The surface this binder covers on its target, a MarR family transcriptional regulator from Streptomycetaceae, is largely helical. A helix near the target's C-terminus offers a strip of nonpolar side chains bordered by aspartates, with loops and another helix nearby. The binder is a 63-residue minibinder with three helices. All structures here are computed, and every effect on binding is a judgment drawn from a model's rating of the predicted interface, not a measurement.

Target sequence: MTEEDRCVPTARAVIPSQVRILTTFAHLSGPDRAVVVSARVAKHIGISGDTVTETLRFFASAGLLQGARGRYAITAAGAEVARLWPQDETRARVLLHRSFRDHWATRLALELLRDGPVDQSILAEQLQQGLPGNPRRGMYLVEWLVIALVVNRDGAMRIHAPTVDDHLGNIPAGAVSAARVTDTGQWRIMGMTNESLKRLPGPRYAAVLDAFCQVLDNLDQVENA

Starting binder: MSEYQKEFFYIQVQAKTPLEELRLVKVKFKEALEAYKKNPTEEGREKLDVLLKNGIEVVKKFL

Predicted structure:
Amino acid sequence: MTEEDRCVPTARAVIPSQVRILTTFAHLSGPDRAVVVSARVAKHIGISGDTVTETLRFFASAGLLQGARGRYAITAAGAEVARLWPQDETRARVLLHRSFRDHWATRLALELLRDGPVDQSILAEQLQQGLPGNPRRGMYLVEWLVIALVVNRDGAMRIHAPTVDDHLGNIPAGAVSAARVTDTGQWRIMGMTNESLKRLPGPRYAAVLDAFCQVLDNLDQVENA
Amino acid sequence: MSEYQKEFFYIQVQAKTPLEELRLVKVKFKEALEAYKKNPTEEGREKLDVLLKNGIEVVKKFL
Repeated sequence: MTEEDRCVPTARAVIPSQVRILTTFAHLSGPDRAVVVSARVAKHIGISGDTVTETLRFFASAGLLQGARGRYAITAAGAEVARLWPQDETRARVLLHRSFRDHWATRLALELLRDGPVDQSILAEQLQQGLPGNPRRGMYLVEWLVIALVVNRDGAMRIHAPTVDDHLGNIPAGAVSAARVTDTGQWRIMGMTNESLKRLPGPRYAAVLDAFCQVLDNLDQVENA
Repeated sequence: MSEYQKEFFYIQVQAKTPLEELRLVKVKFKEALEAYKKNPTEEGREKLDVLLKNGIEVVKKFL
């Protein structure tokens, strides 16, 4: 992507409103993913045309839309994000991760984080350097990077690269798994310890894990009823 | 920690119900297992070990 595709989100709408712009765009584009103009979205949700245009331009920079100058069509990725967001926000964010993984903002953020965590406001300023508008645009850009799971934010509003702390389980294991992790040094499946499982040859290892897949499948089927 | 472990952990944190968590774990676990079967690497095992550990904890919520 060229530097001409670098843009930041609007400063004029909070993140939930920016998401609503995307979901409304998807609705208006229909199953054929027809071209939709900014003004039609703006009229539908009561947000200014300029705010909508800035938001659509940002979404296009992330590959959720294609086109330019207020005339966009939603991509397959954008349509899936919009479809999933109201029903399964977690899956929508996983799809966003795929769209943002190679985004210019992600690359720059990870470069800026190479020497350790950075305060969110400082990172936002650095990401917006040379780009126009209210500094809140850079703040919302960082919010989108966090939403897309390409960087982490701690309780002190510092942004972290997703490296050593993730594999140690501090944040995700601490947030979800920490209550269950207090004895995670050892766990069992089908009577095998994690240490015994590690010693299995590849084919036997895969066979045990196939059995676990069957457990997941059966639980999913039962709970759907 | 690799990017796939980060992606999985954030999916686990963002799940709103145990059933949603199960479905996310199932998708990611199956993808990683198929990748491992095609190319058995130590990194693939590391990814599967993390996914399995978390999957066991999710399964316990249904037992």

The binder's second and third helices lie along the strip, over the target's Tyr205, Leu209, Phe212 and Leu216, while its first helix reaches toward His97 and Leu149. Below, residues numbered up to 63 belong to the binder, and all higher numbers belong to the target. Each trial alters the parent sequence, meaning the best design so far.

The first trial pairs K16N with K37N. Lys16, in a binder loop, has no lasting contact, whereas Lys37, on the second helix, rests against the target's Ala206 and forms a salt bridge with Asp210. Predicted affinity decreases, and the parent sequence stays. The variant cannot be placed reliably on the target. Asparagine is short and neutral, so loss of the salt bridge is a plausible cause, although the loop swap may contribute.

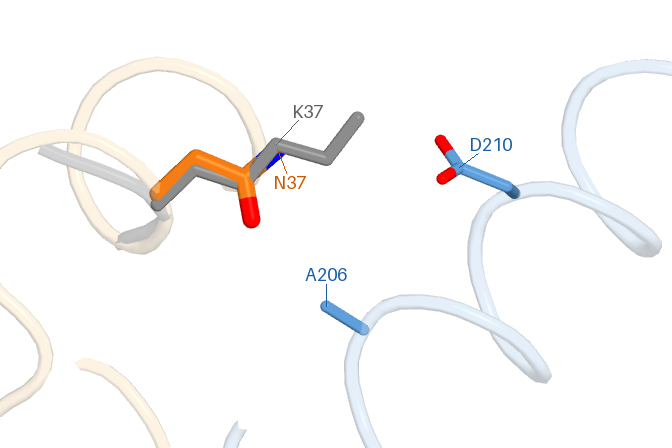
K37N beside the target's Ala206 and Asp210, with the old side chain in gray, the new one in orange and target residues in blue. Each close-up shows one of several predicted models, with close polar atoms joined by dashes; the discussion ignores those that don't recur across predictions.

Next come M1N and Y10Q. The binder's N-terminal Met1 touches the target's His167, and Tyr10, on the first helix, lies against Leu149 and Asn152. Predicted binding is essentially unchanged, and neither swap is kept. The binder shifts, and neither new residue finds a steady partner. That these contacts can go at no apparent cost suggests they contribute little in the starting design.

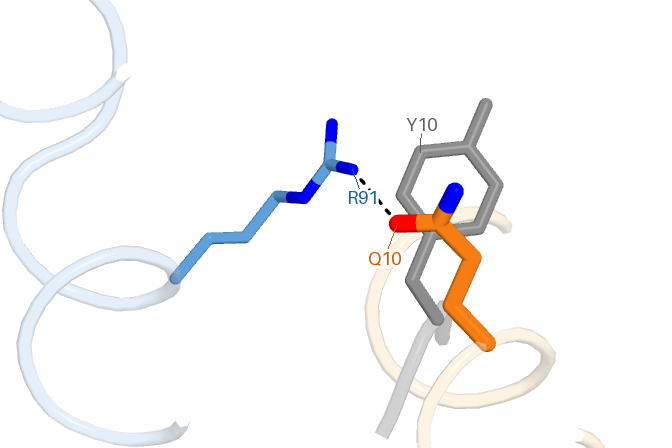
Y10Q, shown with the target's Arg91.

E57K reverses a charge on the third helix, and L63Q makes the C-terminal residue polar. Neither original side chain holds on to the target. The variant is about as good a predicted binder as the parent sequence, which is retained. Both new residues also stay free, which probably explains their small effect, though a shift in pose brings the binder's Gln14 against the target's His97.

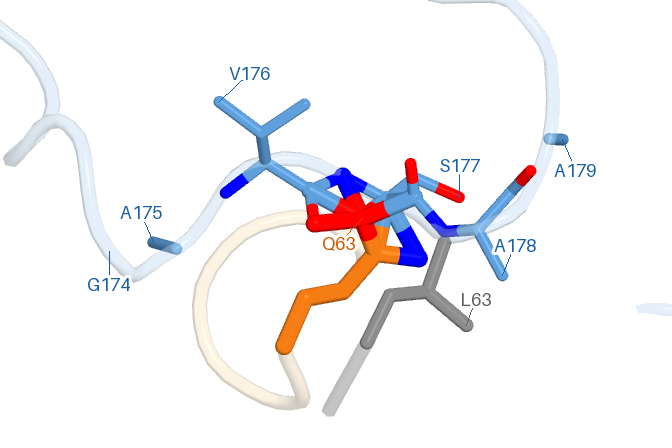
L63Q near the target's stretch from Gly174 to Ala179.

The following trial combines E3Y, at a first-helix position with no regular partner, and L52V, on the third helix, where leucine sits among the target's Trp187, Ile189 and Phe212. Predicted affinity holds about level, so the swaps are dropped. Tyr3 stays unengaged, while Val52 keeps the leucine's partners and adds Leu209 as the binder moves. The binder's Asp49 also trades its hydrogen bond to Tyr205 for one to Trp187. The nonpolar patch apparently accommodates a smaller aliphatic side chain.

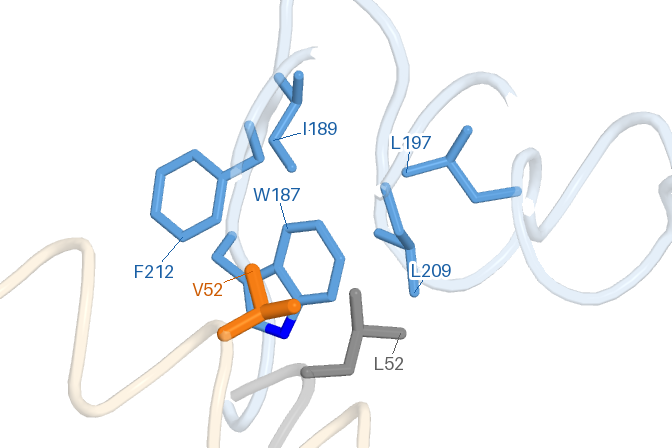
L52V among the target's Trp187, Ile189, Leu209 and Phe212.

K6V and R45D are then made together. Lys6, on the first helix, only grazes the target's Pro162. Arg45, on the third, donates hydrogen bonds to the backbone of Lys198 and Leu200, lies against Tyr205 and bonds to that tyrosine through its own backbone. Predicted binding is reduced, and the pair is discarded. No dependable pose emerges. Backbone carbonyl oxygens favor a donor, and a short, negative aspartate cannot serve as one, which makes R45D the likelier cause.

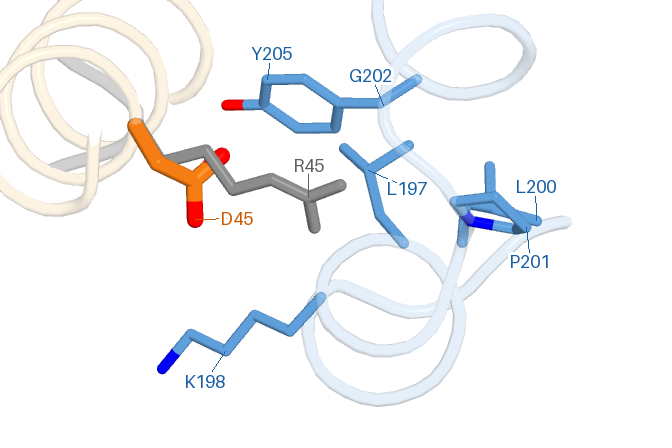
R45D beside the target's Lys198, Leu200 and Tyr205.

Another trial joins Q14E to F29W. Gln14, on the first helix, brushes the target's Arg93, while Phe29, on the second, nestles among Leu209, Phe212, Cys213 and Leu216. The pair is expected to hurt binding and is not carried forward. The model finds no convincing placement for it. Tryptophan may be too bulky for a site that phenylalanine already fills, though the new charge at position 14 cannot be excluded.

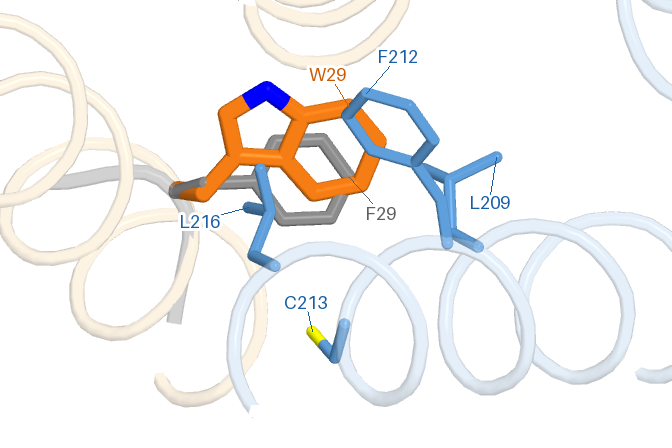
F29W against the target's Leu209, Phe212, Cys213 and Leu216.

Q14H and R45K revisit the glutamine beside the target's Arg93 and the arginine that bonds to the backbone of Lys198 and Leu200. Predicted binding stays much the same, and the parent sequence stands. In a shifted pose, His14 has no steady contact, while Lys45 keeps the bond to Lys198 and the contacts with Tyr205, though not the bond to Leu200. Lysine is also a long, positive donor, so it can probably do much of arginine's job.

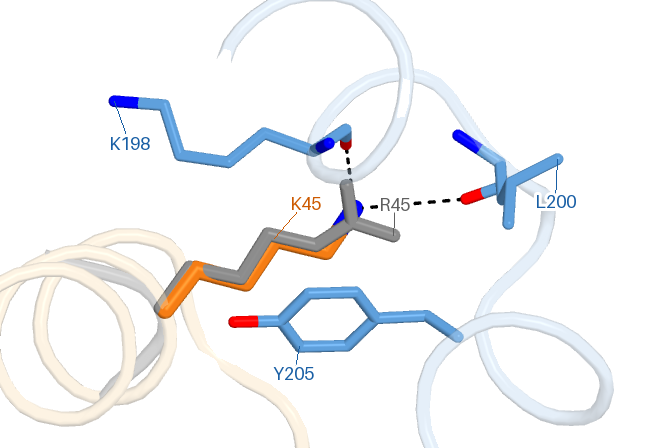
R45K with the target's Lys198, Leu200 and Tyr205.

P40M replaces a proline that makes no lasting contact, in the loop between the second and third helices. With it comes D49Q, on the third helix, where aspartate hydrogen-bonds to the target's Tyr205. Predicted affinity increases, and this variant becomes the parent sequence. Met40 lies over the target's Gly202 and Pro203. Gln49 keeps the hydrogen bond and also rests against Trp187 and Tyr205. Both longer side chains seem to cover more of the target, and either could account for the gain.

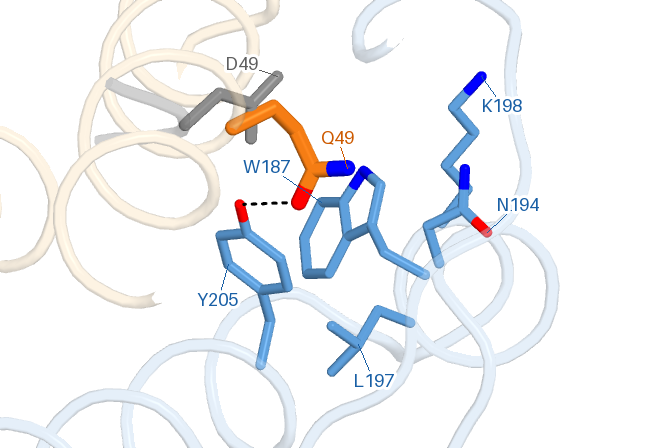
D49Q near the target's Trp187, Asn194 and Tyr205.

Now K26N is tried with Q49M. Lys26, on the second helix, lies along the target's Leu216 and forms salt bridges with Asp217 and Asp220, and Gln49 has the contacts with Trp187 and Tyr205 just described. The result is a far poorer predicted binder, with no trustworthy pose, and it is set aside. Asparagine lacks the reach and charge to span the aspartates, and methionine cannot reproduce glutamine's hydrogen bonding. Either loss may matter.

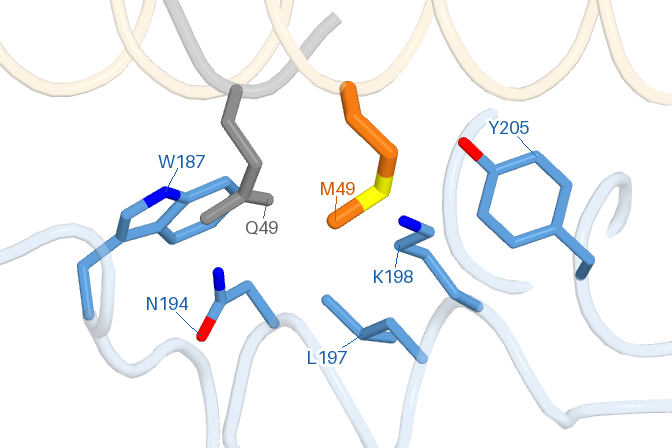
Q49M near the target's Trp187, Asn194 and Tyr205.

Y36I and R45L act on the same corner of the interface. Tyr36, late in the second helix, covers the target's Gly202 and Tyr205, while Arg45 bonds to the backbone of Lys198 and Leu200. Predicted affinity decreases sharply, leaving the parent sequence in place. The binder's position becomes uncertain. Leucine, like aspartate earlier, offers no side-chain donor to the target's backbone, and branched isoleucine may substitute poorly for a flat ring.

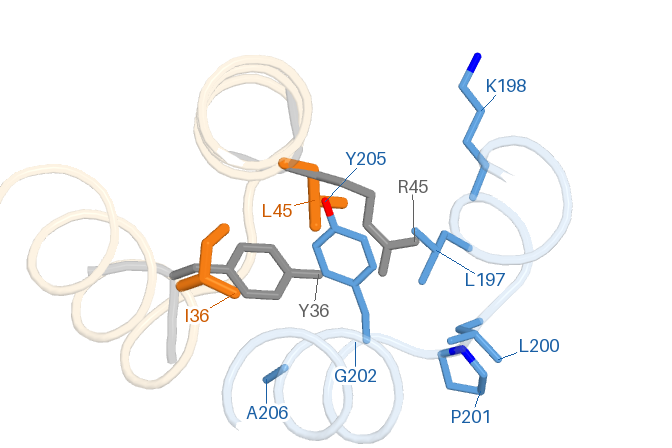
Y36I and R45L around the target's Lys198, Leu200, Gly202 and Tyr205.

The next pair is K47I, on the third helix, and L63Q, at the C-terminus. Neither old residue has a regular partner on the target. Predicted binding is improved, and both swaps enter the parent sequence. The new residues make no steady contact either, but the pose shifts and the binder's Tyr4 meets the target's His97, Arg98 and Arg101. The contacts do not explain how the swaps act. L63Q appeared earlier without benefit, which hints at Ile47, but its companion and background were different.

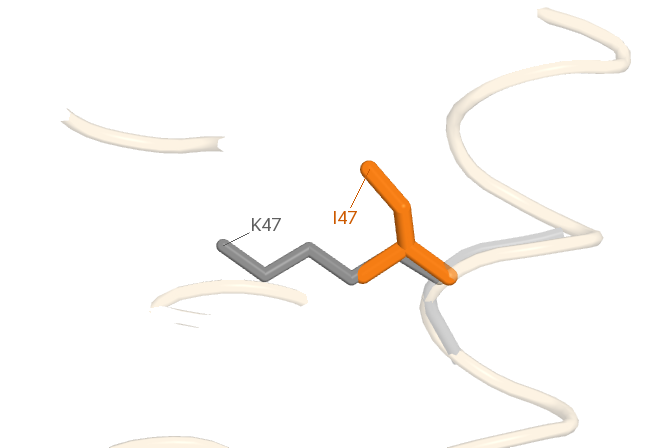
K47I, with no target residue close enough to be drawn.

Y36F removes the hydroxyl from the ring that covers the target's Gly202, Tyr205 and Ala206. It is paired with L48K, on the third helix, where leucine fits against Tyr205 and Leu209. Predicted binding is greatly reduced, and both swaps are dropped. The complex has no well-defined arrangement. Burying a charge against the nonpolar strip is the more obvious liability, but a role for the missing hydroxyl remains possible.

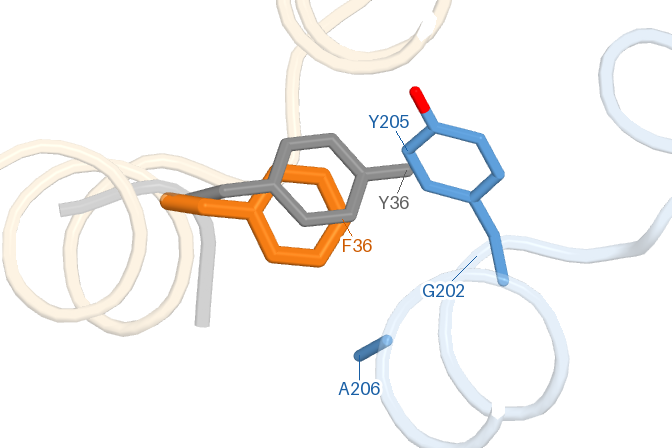
Y36F over the target's Gly202, Tyr205 and Ala206.

E7I and Q14K both fall on the first helix. In the current parent sequence, Glu7 forms a salt bridge with the target's Arg101, and Gln14 touches Asn152 and hydrogen-bonds to it through the backbone. These swaps are expected to hurt, and they are not kept. Ile7 merely skims Ile171, Lys14 has no steady partner, and Tyr4 leaves His97, Arg98 and Arg101. Removing an acid and adding a base probably suits this arginine-bearing patch poorly.

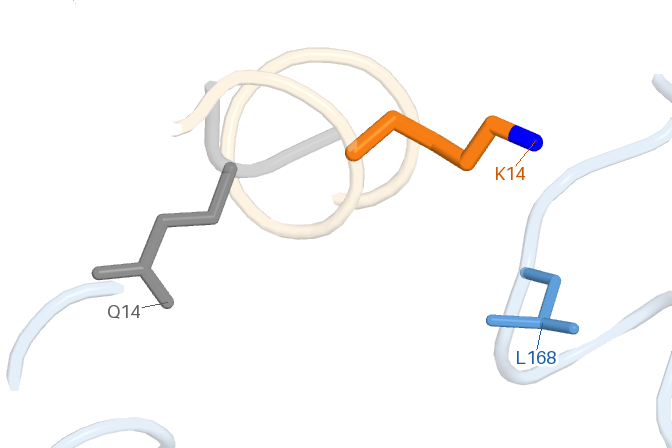
Q14K, shown with the target's Leu168.

On the second helix, R23E is combined with L33V. Arg23 touches the target's Thr90, forms a salt bridge with Asp220 and hydrogen-bonds to Asn224, while Leu33 contacts Ala206, Leu209 and Asp210. Predicted affinity decreases, so the parent sequence is unchanged. Glu23 retains the bond to Asn224 but sets a negative charge beside Asp220, and Val33 reaches only Leu209. The shifted pose also brings the binder's Glu34 near Asp210. Repulsion and thinner packing are both plausible causes.

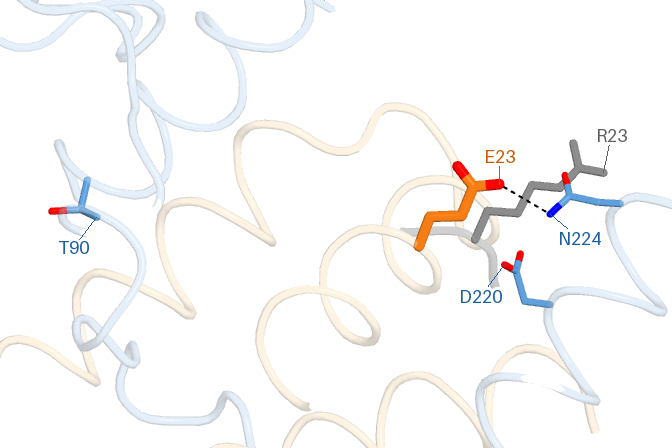
R23E with the target's Thr90, Asp220 and Asn224.

K26R and L48Y enlarge the lysine that bridges the target's Asp217 and Asp220 and the leucine that lies against Tyr205 and Leu209. This variant is a much poorer predicted binder and is abandoned. It cannot be positioned with confidence. Since arginine preserves the charge, crowding by tyrosine at position 48 is a reasonable suspect. However, both variants at position 26 have fared badly, so lysine's particular shape may matter too.

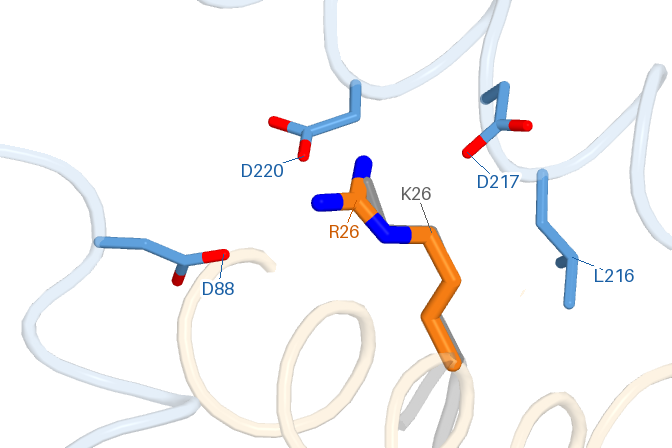
K26R near the target's Asp88, Leu216, Asp217 and Asp220.

K28F changes a second-helix lysine with no lasting contact. It comes with R45K, at the arginine that engages the target's Lys198, Leu200 and Tyr205. Predicted affinity increases greatly, and the variant becomes the parent sequence. Phe28 settles against the target's Val94, and Lys45 preserves the arginine's hydrogen bonds while also lying along Lys198. As the binder shifts, Glu7 gains contact with His97 and a salt bridge to Arg98, and Tyr4 leaves that patch. R45K brought no gain earlier alongside Q14H, so the new nonpolar contact of Phe28 is the likelier source, although no variant isolates it.

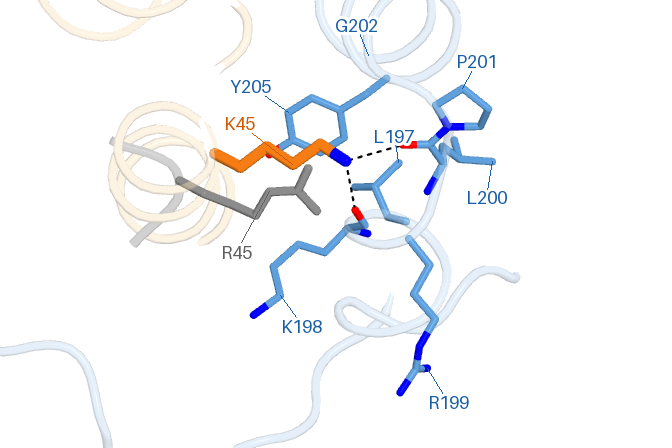
R45K beside the target's Lys198, Leu200 and Tyr205.

Y10F is then paired with V50I. Tyr10 now lies against the target's His97, Val150 and Pro162 and hydrogen-bonds to the backbone of Val150, while Val50, on the third helix, has no steady partner. Predicted binding is about the same, and the swaps are not adopted. Phe10 keeps the ring's contacts without the hydrogen bond, and Ile50 stays unengaged. The hydroxyl therefore seems dispensable.

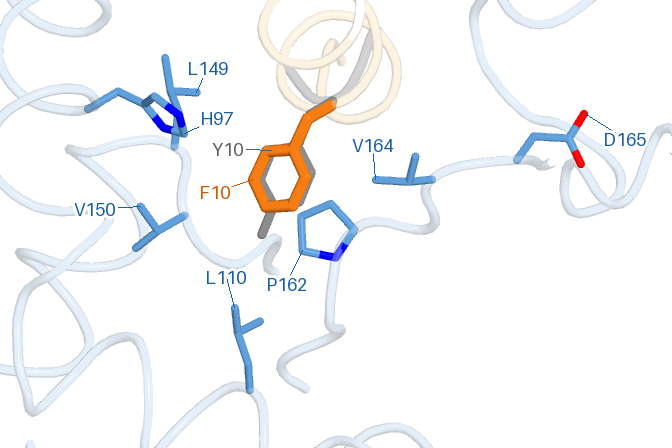
Y10F among the target's His97, Val150 and Pro162.

The best design overall carries K28F, P40M, R45K, K47I, D49Q and L63Q. It is a far better predicted binder than the starting design, and its interface is modelled with confidence.

Final binder: MSEYQKEFFYIQVQAKTPLEELRLVKVFFKEALEAYKKNMTEEGKEILQVLLKNGIEVVKKFQ

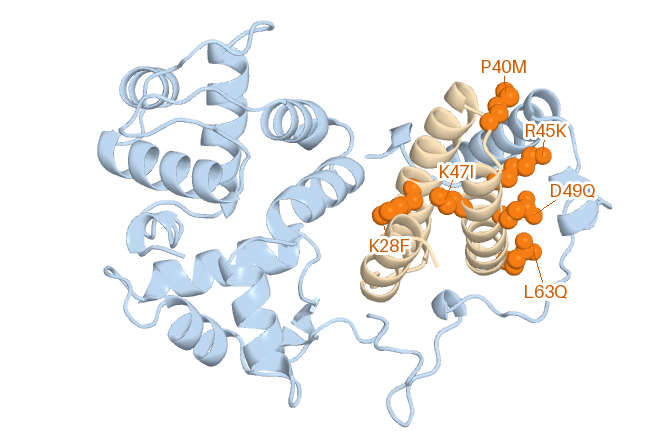
The final complex, with the target in pale blue, the binder in pale orange and side chains that differ from the start as orange spheres.

Because the swaps came in pairs, the lessons for single positions are inferences. Against the target's strip from Tyr205 to Leu216 and the neighboring Trp187, the predictions favor a closely fitted nonpolar face made of the binder's Phe29, Leu33, Tyr36, Leu48, Leu52 and Ile56, with valine tolerated at position 52. Along the acidic border they favor positive side chains: Arg23 for Asp220, Lys26 for Asp217 and Asp220, and Lys37 for Asp210. Position 45 appears to need a long, positive donor, lysine or arginine, for the backbone of Lys198 and Leu200.

Around this core, the favored design sets Gln49 against the target's Trp187 and Tyr205, Met40 over Gly202 and Pro203, Phe28 on Val94, and the acidic Glu7 beside Arg98 and Arg101. Binder position 10 is more forgiving. The predictions argue against extra bulk at positions 29 and 48, a charge at 48, an acidic or nonpolar residue at 45, and the removal or reversal of the positive charges that face the target's aspartates.